Q: A glycine, bare of any side chain, sits between a methionine and a phenylalanine on a strand of the target, a bacterial YcgL domain-containing protein. What does a nanobody need at such a site?

The target: METNVQPDDSVKDQWAFIVVQNPGTGSEQFMGFKTPENEQEFIPAFATKPEAEQCFLLMPKDIMNNKYEIQAIHRDDLILTARNNGFDVFLMDEKSCIKKKL

The starting binder: EVQLVESGGGVVQPGRSLRLSCAASGFTISSYAMHWVRQAPGKGLEWIGWIDTDGDVNYNPSLKSLVTISRDDSTNTLYLQMNSLRAEDTAIYYCARERNLDNIVLIDYWGKGTLVTVSS

In silico complex, binder last:
């Protein structure tokens, strides 16, 4: 018996997928980027886990410290956290193209 | 002003080696973790690896035997050595700077990229 509460399920409009460094530790951080054109700081987010995986072929395996993982997060929580740190959230596709600002 | 400029790309035959450079200006390269990332046509970003401020290097496991990242602090330059190149290594190669904020690991500056085309 498997449930569908896995983070990568199909509830697109309520959830987003982001890249997290050192997940589950006291050093957990969201990955953010700064655009070169206007120096805008943002957290990239994806509607699905496969889009995030394809966009960021992140390969740090579960070894001690400094691992990267794609995690689901509720979009309202992500937006609040990003704005509290002065960052925008951009929904992106697998080719690193910005689809919209959240 | 912070700048990162990649160079050394071009058309190479399969099986050859190539060394890419990333010249940094406006900051001391050893004070930041530095990344090499590539993007093949129609694909997303693929992390190659990064070098920490202490000089420790972490590699994408799928590329570890094929690449070497190094840094020359006296010339403020990051290097990527690639060996046994294959057609799937065709990509734009970028260097990028990492900065840590409280809750965010920020990739704050990117180079313009240098194109490597591996073809017969």
């Amino acid at each position: 018996m498997e449930t569908n509460v896995q983070p990568d399920d199909s509830v697109k409009d309520q959830w987003a997928f982001i890249v997290v460094q050192n997940p589950g530790t006291g050093s957990e951080q969201f990955m953010g980027f700064k655009t070169p054109e206007n120096e805008q700081e943002f957290i990239p987010a994806f509607a699905t886990k496969p889009e995030a995986e394809q966009c960021f072929l992140l390969m740090p395996k579960d070894i001690m410290n400094n691992k990267y993982e794609i995690q689901a997060i509720h979009r309202d929580d992500l937006i609040l956290t990003a704005r509290n740190n002065g960052f925008d959230v951009f929904l992106m596709d697998e080719k690193s193209c910005i689809k919209k600002k959240l | 002003e912070v700048q990162l400029v990649e160079s050394g790309g071009g058309v190479v035959q399969p099986g050859r080696s190539l060394r890419l450079s990333c010249a940094a200006s406006g900051f001391t390269i050893s004070s930041y973790a530095m990344h090499w990332v590539r993007q093949a046509p129609g694909k997303g970003l693929e992390w190659i690896g990064w070098i920490d401020t202490d000089g420790d290097v972490n590699y994408n496991p799928s590329l570890k035997s094929l690449v070497t990242i190094s840094r020359d602090d006296s010339t403020n330059t990051l290097y990527l050595q690639m060996n046994s190149l294959r057609a799937e290594d065709t990509a734009i190669y970028y260097c990028a700077r990492e900065r840590n904020l409280d809750n965010i690991v920020l990739i704050d500056y990117w180079g313009k990229g240098t194109l490597v085309t591996v073809s017969s």

A: The structures and binding changes here are all computed, not measured. The binder starts with its CDR3 loop along that strand, making backbone hydrogen bonds to target F30, G32 and K34. Numbering is sequential along each chain.

Q: Binder I104, in CDR3, rests against target N85 and F87. Can the I104T mutant out-bind the starting design?

A: No, it is predicted to fall far short, with no reliable placement on the target. Threonine is probably too small and polar to replace that hydrophobic contact. I104 stays.

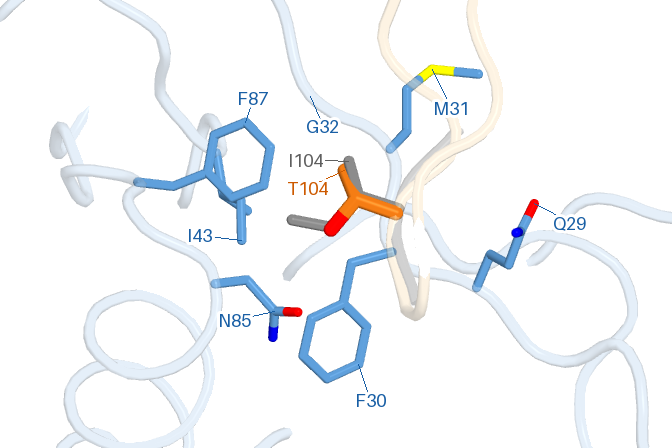
I104T near target F30, N85 and F87, with the old side chain gray, the new one orange and target residues blue. The close-ups each come from a single predicted structure, whose polar contacts are dashed; only those that persist from model to model count as bonds in the text.

Q: Binder H35, in CDR1, grazes target Y68. Does binding get worse or better with H35M?

A: Most likely neither, by prediction. Methionine finds no lasting contact, and the histidine seems to offer little to lose. The starting design stands.

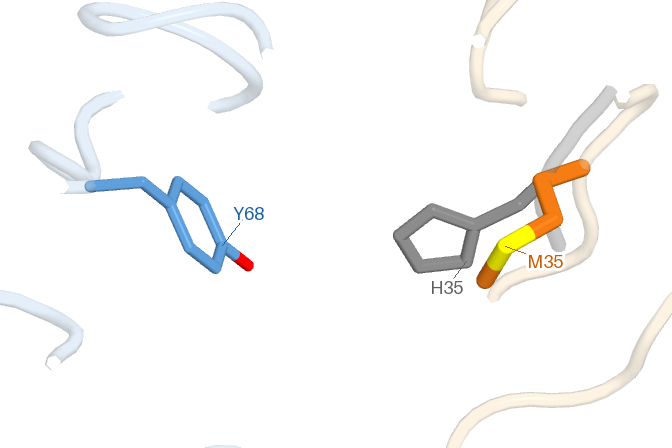
H35M beside target Y68.

Q: In CDR3, L106 touches target G32, F33 and F87, and D108 touches target K34. L106F with D108I would impair recognition. True?

A: Not true; predicted recognition improves, making this the best design so far. The pose shifts, and positions 106 and 108 take over the strand pairing from 105 and 107. F106 lies against target Q21, Q29, F30, M31 and Y68, while I108 covers target M31 and F33. Framework Q39 also gains hydrogen bonds to target K95 and S96. Better hydrophobic coverage is a plausible reason, though this mutant cannot separate the two substitutions.

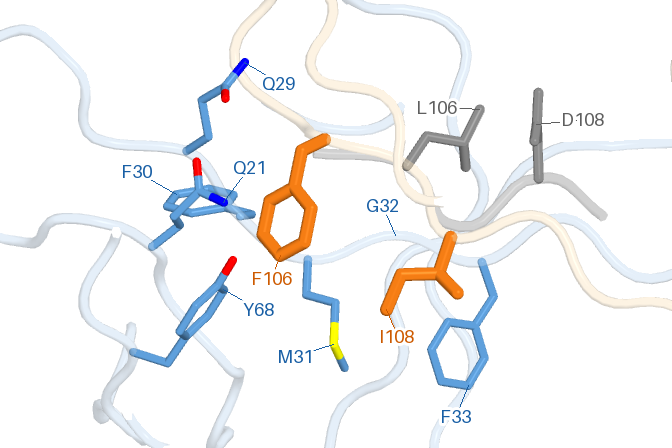
L106F and D108I with target Q21, M31, F33 and Y68.

Q: Binder S31, in CDR1, has no stable contact. N103, in CDR3, now touches target F87 and bonds through its backbone to target Q29. Does S31D with N103F improve or worsen binding?

A: It worsens predicted binding, so neither is kept. D31 remains unengaged, and F103 keeps the backbone bond but leaves F87. That loss may be the cause, although the added charge could also matter.

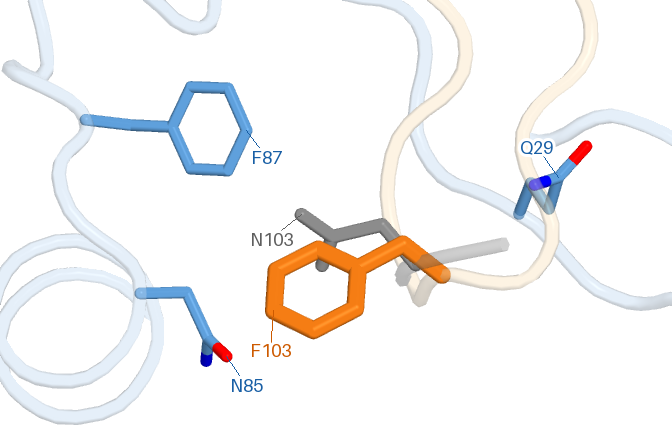
N103F near target Q29, N85 and F87.

Q: In CDR3, I107 meets target G32, F33, E41 and F87. Is I107H an improvement or a regression over the best design so far?

A: A large predicted regression, without a dependable pose. A polar ring probably suits this largely nonpolar spot less than a branched aliphatic chain does. I107 stays.

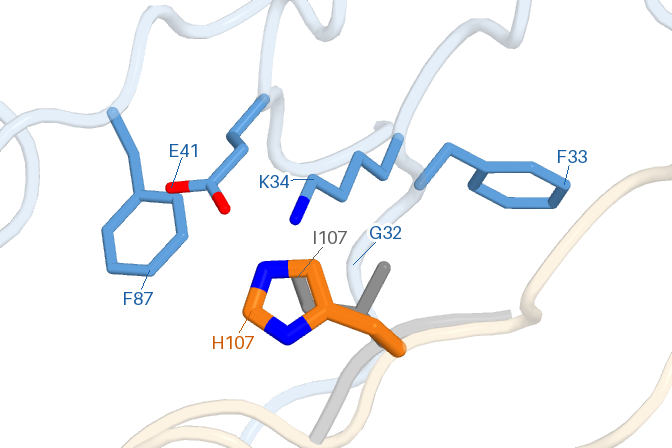
I107H among target G32, F33, E41 and F87.

Q: Binder I108 covers target M31 and F33 and pairs with the backbone of G32 and K34. Does reverting it, I108D, weaken or strengthen the grip?

A: It weakens the predicted grip greatly, and no convincing complex forms. Burying a charge against those greasy side chains is likely costly. I108 stays, since F106 alone does not deliver the earlier gain.

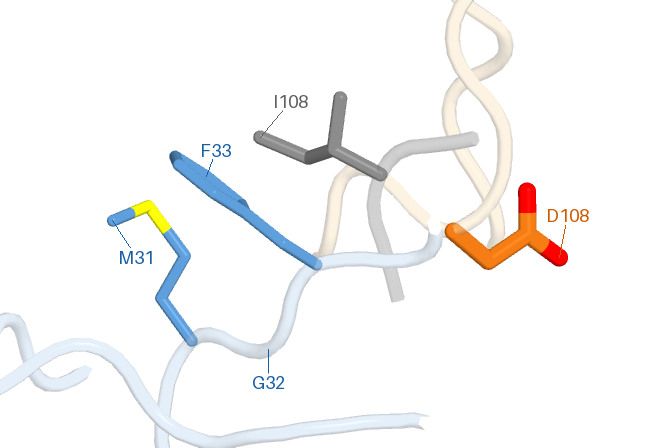
I108D laid onto the earlier design's pose, beside target M31, G32 and F33.

Q: Binder F106 contacts target Q21, Q29, F30, M31 and Y68. Can F106R out-bind the best design so far?

A: No, it is predicted to fall short and is dropped. Arginine keeps the strand pairing and hydrogen-bonds to Q21, but gives up packing with F30, M31 and Y68. The new bond apparently cannot repay the loss of the ring.

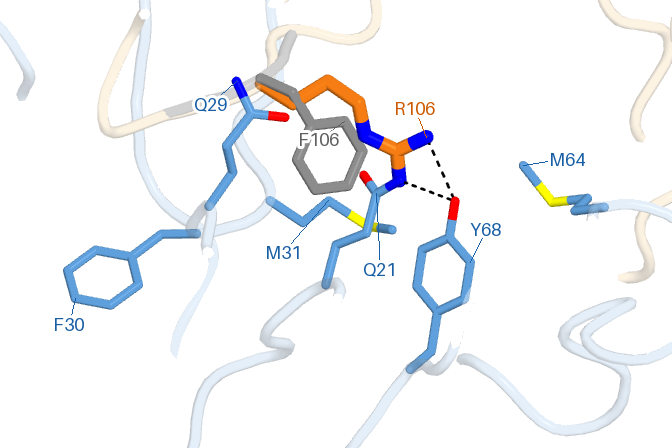
F106R with target Q21, Q29, M31 and Y68.

Q: R99, in CDR3, makes no consistent target contact. Does binding get worse or better with R99K?

A: Better, the prediction says, and this becomes the best design so far. Lysine has no consistent contact either, but binder N100 gains hydrogen bonds to target Q21 and Q29, and binder L101 reaches target F87, while some other CDR3 contacts lapse. The effect is presumably indirect, through the loop's shape.

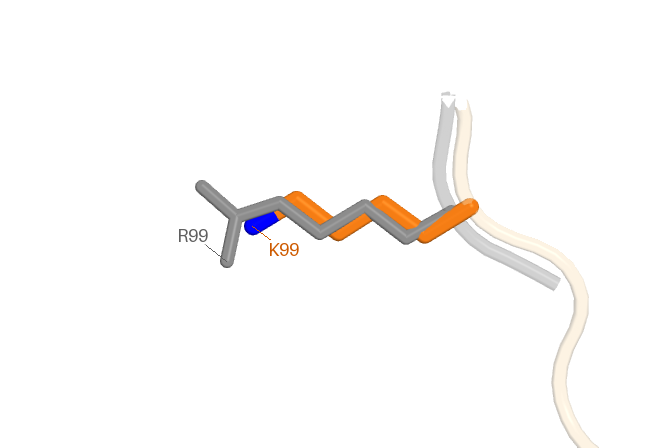
R99K, with no target residue close enough to draw.

Q: N58, in CDR2, also lacks a regular partner. N58D would impair recognition. True?

A: True, predicted recognition suffers, so N58 stays. Aspartate touches target I63 and bonds to the backbone of target M64, but binder E98 loses its bond to target Y68, and binder L101 leaves target F87. These distant losses may outweigh the local gains.

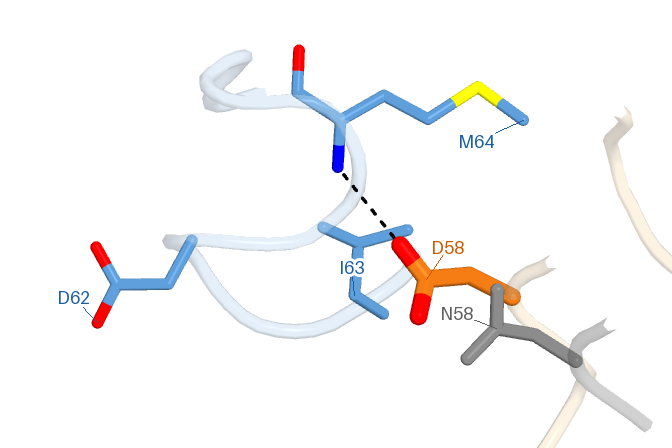
N58D near target D62, I63 and M64.

Q: Binder F106 sits among target Q21, Q29, F30, M31 and Y68, and Y109, further along CDR3, leans on target K34. Does F106H with Y109E improve or worsen binding?

A: It worsens binding in the model, and both are discarded. E109 still touches K34. H106 hydrogen-bonds to both glutamines but no longer packs against F30, M31 or Y68. The resemblance to arginine points to position 106, without clearing Y109E.

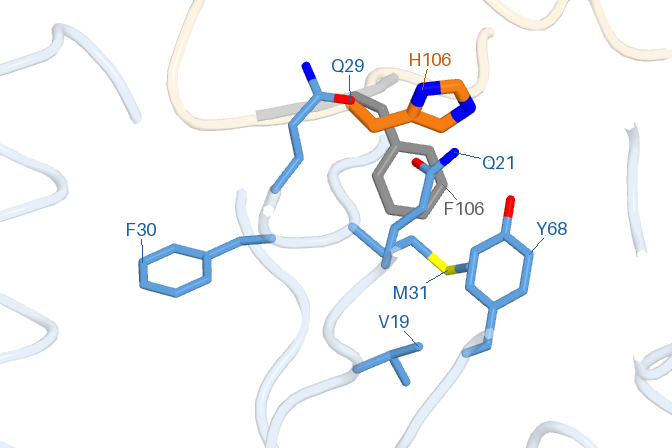
F106H with target Q21, Q29, M31 and Y68.

Q: In CDR3, L101 touches target F87 and bonds through its backbone to target Q29, while I108 covers target M31 and F33. Is L101V with I108V an improvement or a regression?

A: A predicted regression, so neither carries forward. V108 keeps the same partners, whereas V101 disengages. Lost reach at 101 seems the likelier cause, though both side chains shrink together.

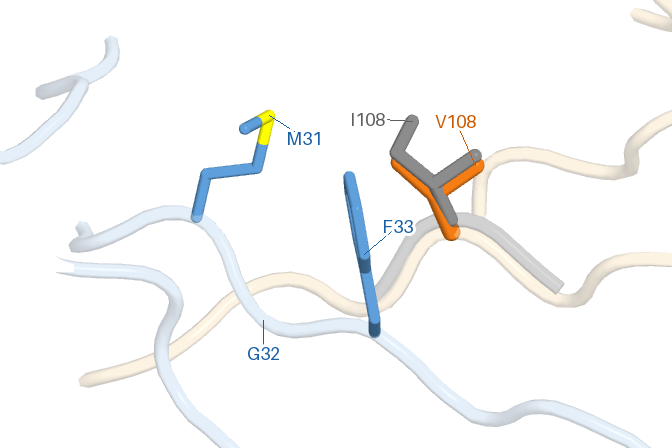
I108V against target M31, G32 and F33.

Q: Binder F106 spans the target's Q29 to M31 stretch, Q21 and Y68. Does restoring the hydrophobic original, F106L, weaken or strengthen the grip?

A: It weakens the computed grip sharply. Leucine keeps the backbone bonds but packs only against Q29 and Y68, and binder E98 and N100 lose their bonds to the target glutamines. Filling this site seems to take a broad, nonpolar ring, so F106 stays.

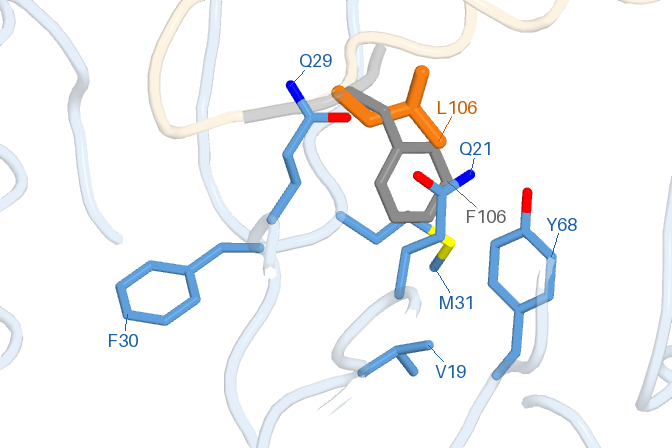
F106L with target Q21, Q29, M31 and Y68.

Q: Binder N103 contacts target Q29 and F87. Can N103W out-bind the best design so far?

A: No, it is expected to fall far short, and N103 remains. Like phenylalanine, tryptophan keeps the backbone bond to Q29 but loses F87. Binder N100, L101 and I104 also shed contacts, suggesting that a bulky ring distorts this part of the loop.

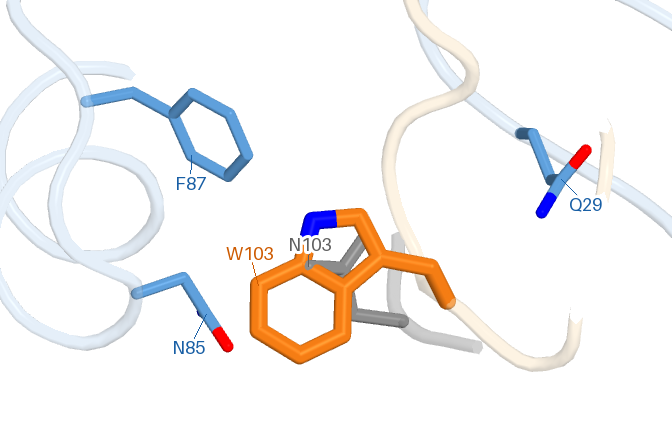
N103W near target Q29, N85 and F87.

Q: Binder A33, in CDR1, just brushes target I63 and M64, and E98, in CDR3, hydrogen-bonds to target Q21 and Y68. Does binding get worse or better with A33M plus E98S?

A: Worse, by prediction, so the pair is dropped. Methionine settles against M64, but serine loses both bonds and only skims M64. Those missing bonds probably dominate, though neither substitution is tested alone.

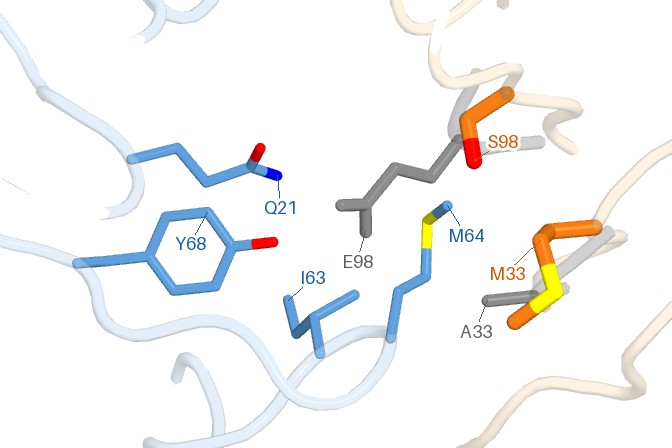
E98S and A33M with target Q21, I63, M64 and Y68.

Q: D52, in CDR2, touches target M64, and binder I107 now touches target G32 and E41. D52Y with I107Y would impair recognition. True?

A: True, predicted recognition is badly impaired, and neither is kept. Y52 adds target I63, and Y107 adds target F87 and a hydrogen bond to E41. Binder I104 replaces L101 against F87. The contacts do not explain so large a drop, or which tyrosine causes it.

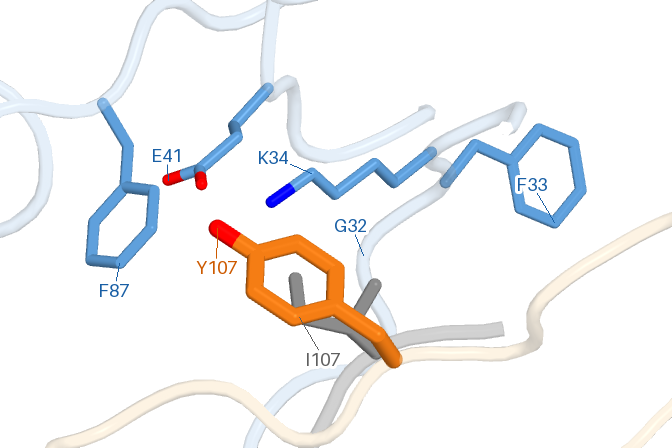
I107Y among target G32, E41 and F87.

Q: Binder A33 scarcely reaches target I63 and M64. Does A33I improve or worsen binding?

A: It improves predicted binding and is kept. Isoleucine nestles against both loop residues with the other contacts unchanged, probably filling a hydrophobic gap that alanine leaves open.

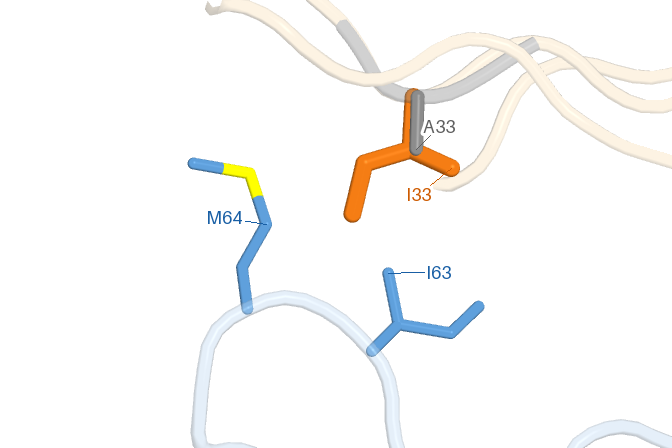
A33I beside target I63 and M64.

Q: Which design is best overall?

A: The one carrying A33I, R99K, L106F and D108I, which has a confidently modelled interface and is predicted to bind far better than the start.

Its sequence: EVQLVESGGGVVQPGRSLRLSCAASGFTISSYIMHWVRQAPGKGLEWIGWIDTDGDVNYNPSLKSLVTISRDDSTNTLYLQMNSLRAEDTAIYYCAREKNLDNIVFIIYWGKGTLVTVSS

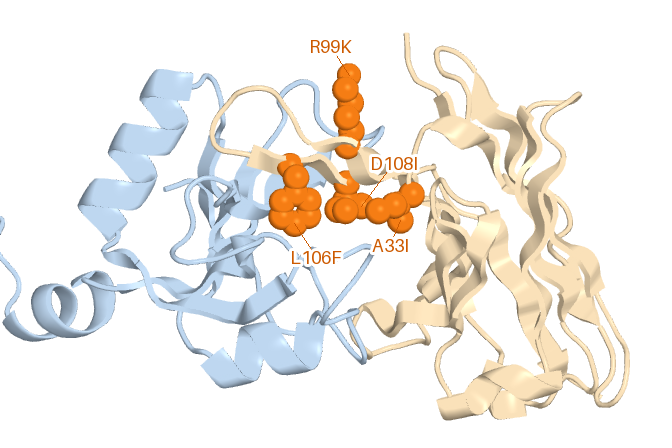
The final complex, with the target pale blue, the binder pale orange and side chains that differ from the start as orange spheres.

Q: What does this target want from a binder?

A: The predictions favor a CDR3 paired with the backbone of target F30, G32 and K34, with phenylalanine at 106 and isoleucine at 108 covering the surface around target M31 and F33. They also favor isoleucines at binder 104 and 107, leucine at 101 and a compact asparagine at 103 by target F87, and isoleucine at binder 33 against target I63 and M64. Binder E98 and N100 supply hydrogen bonds, with lysine preferred between them, while framework L45 and W47 hold the region around target F56.

They disfavor polar replacements at binder 104 and 106 through 108, leucine at 106, bulky rings at 103, and new contacts that come at the expense of established ones.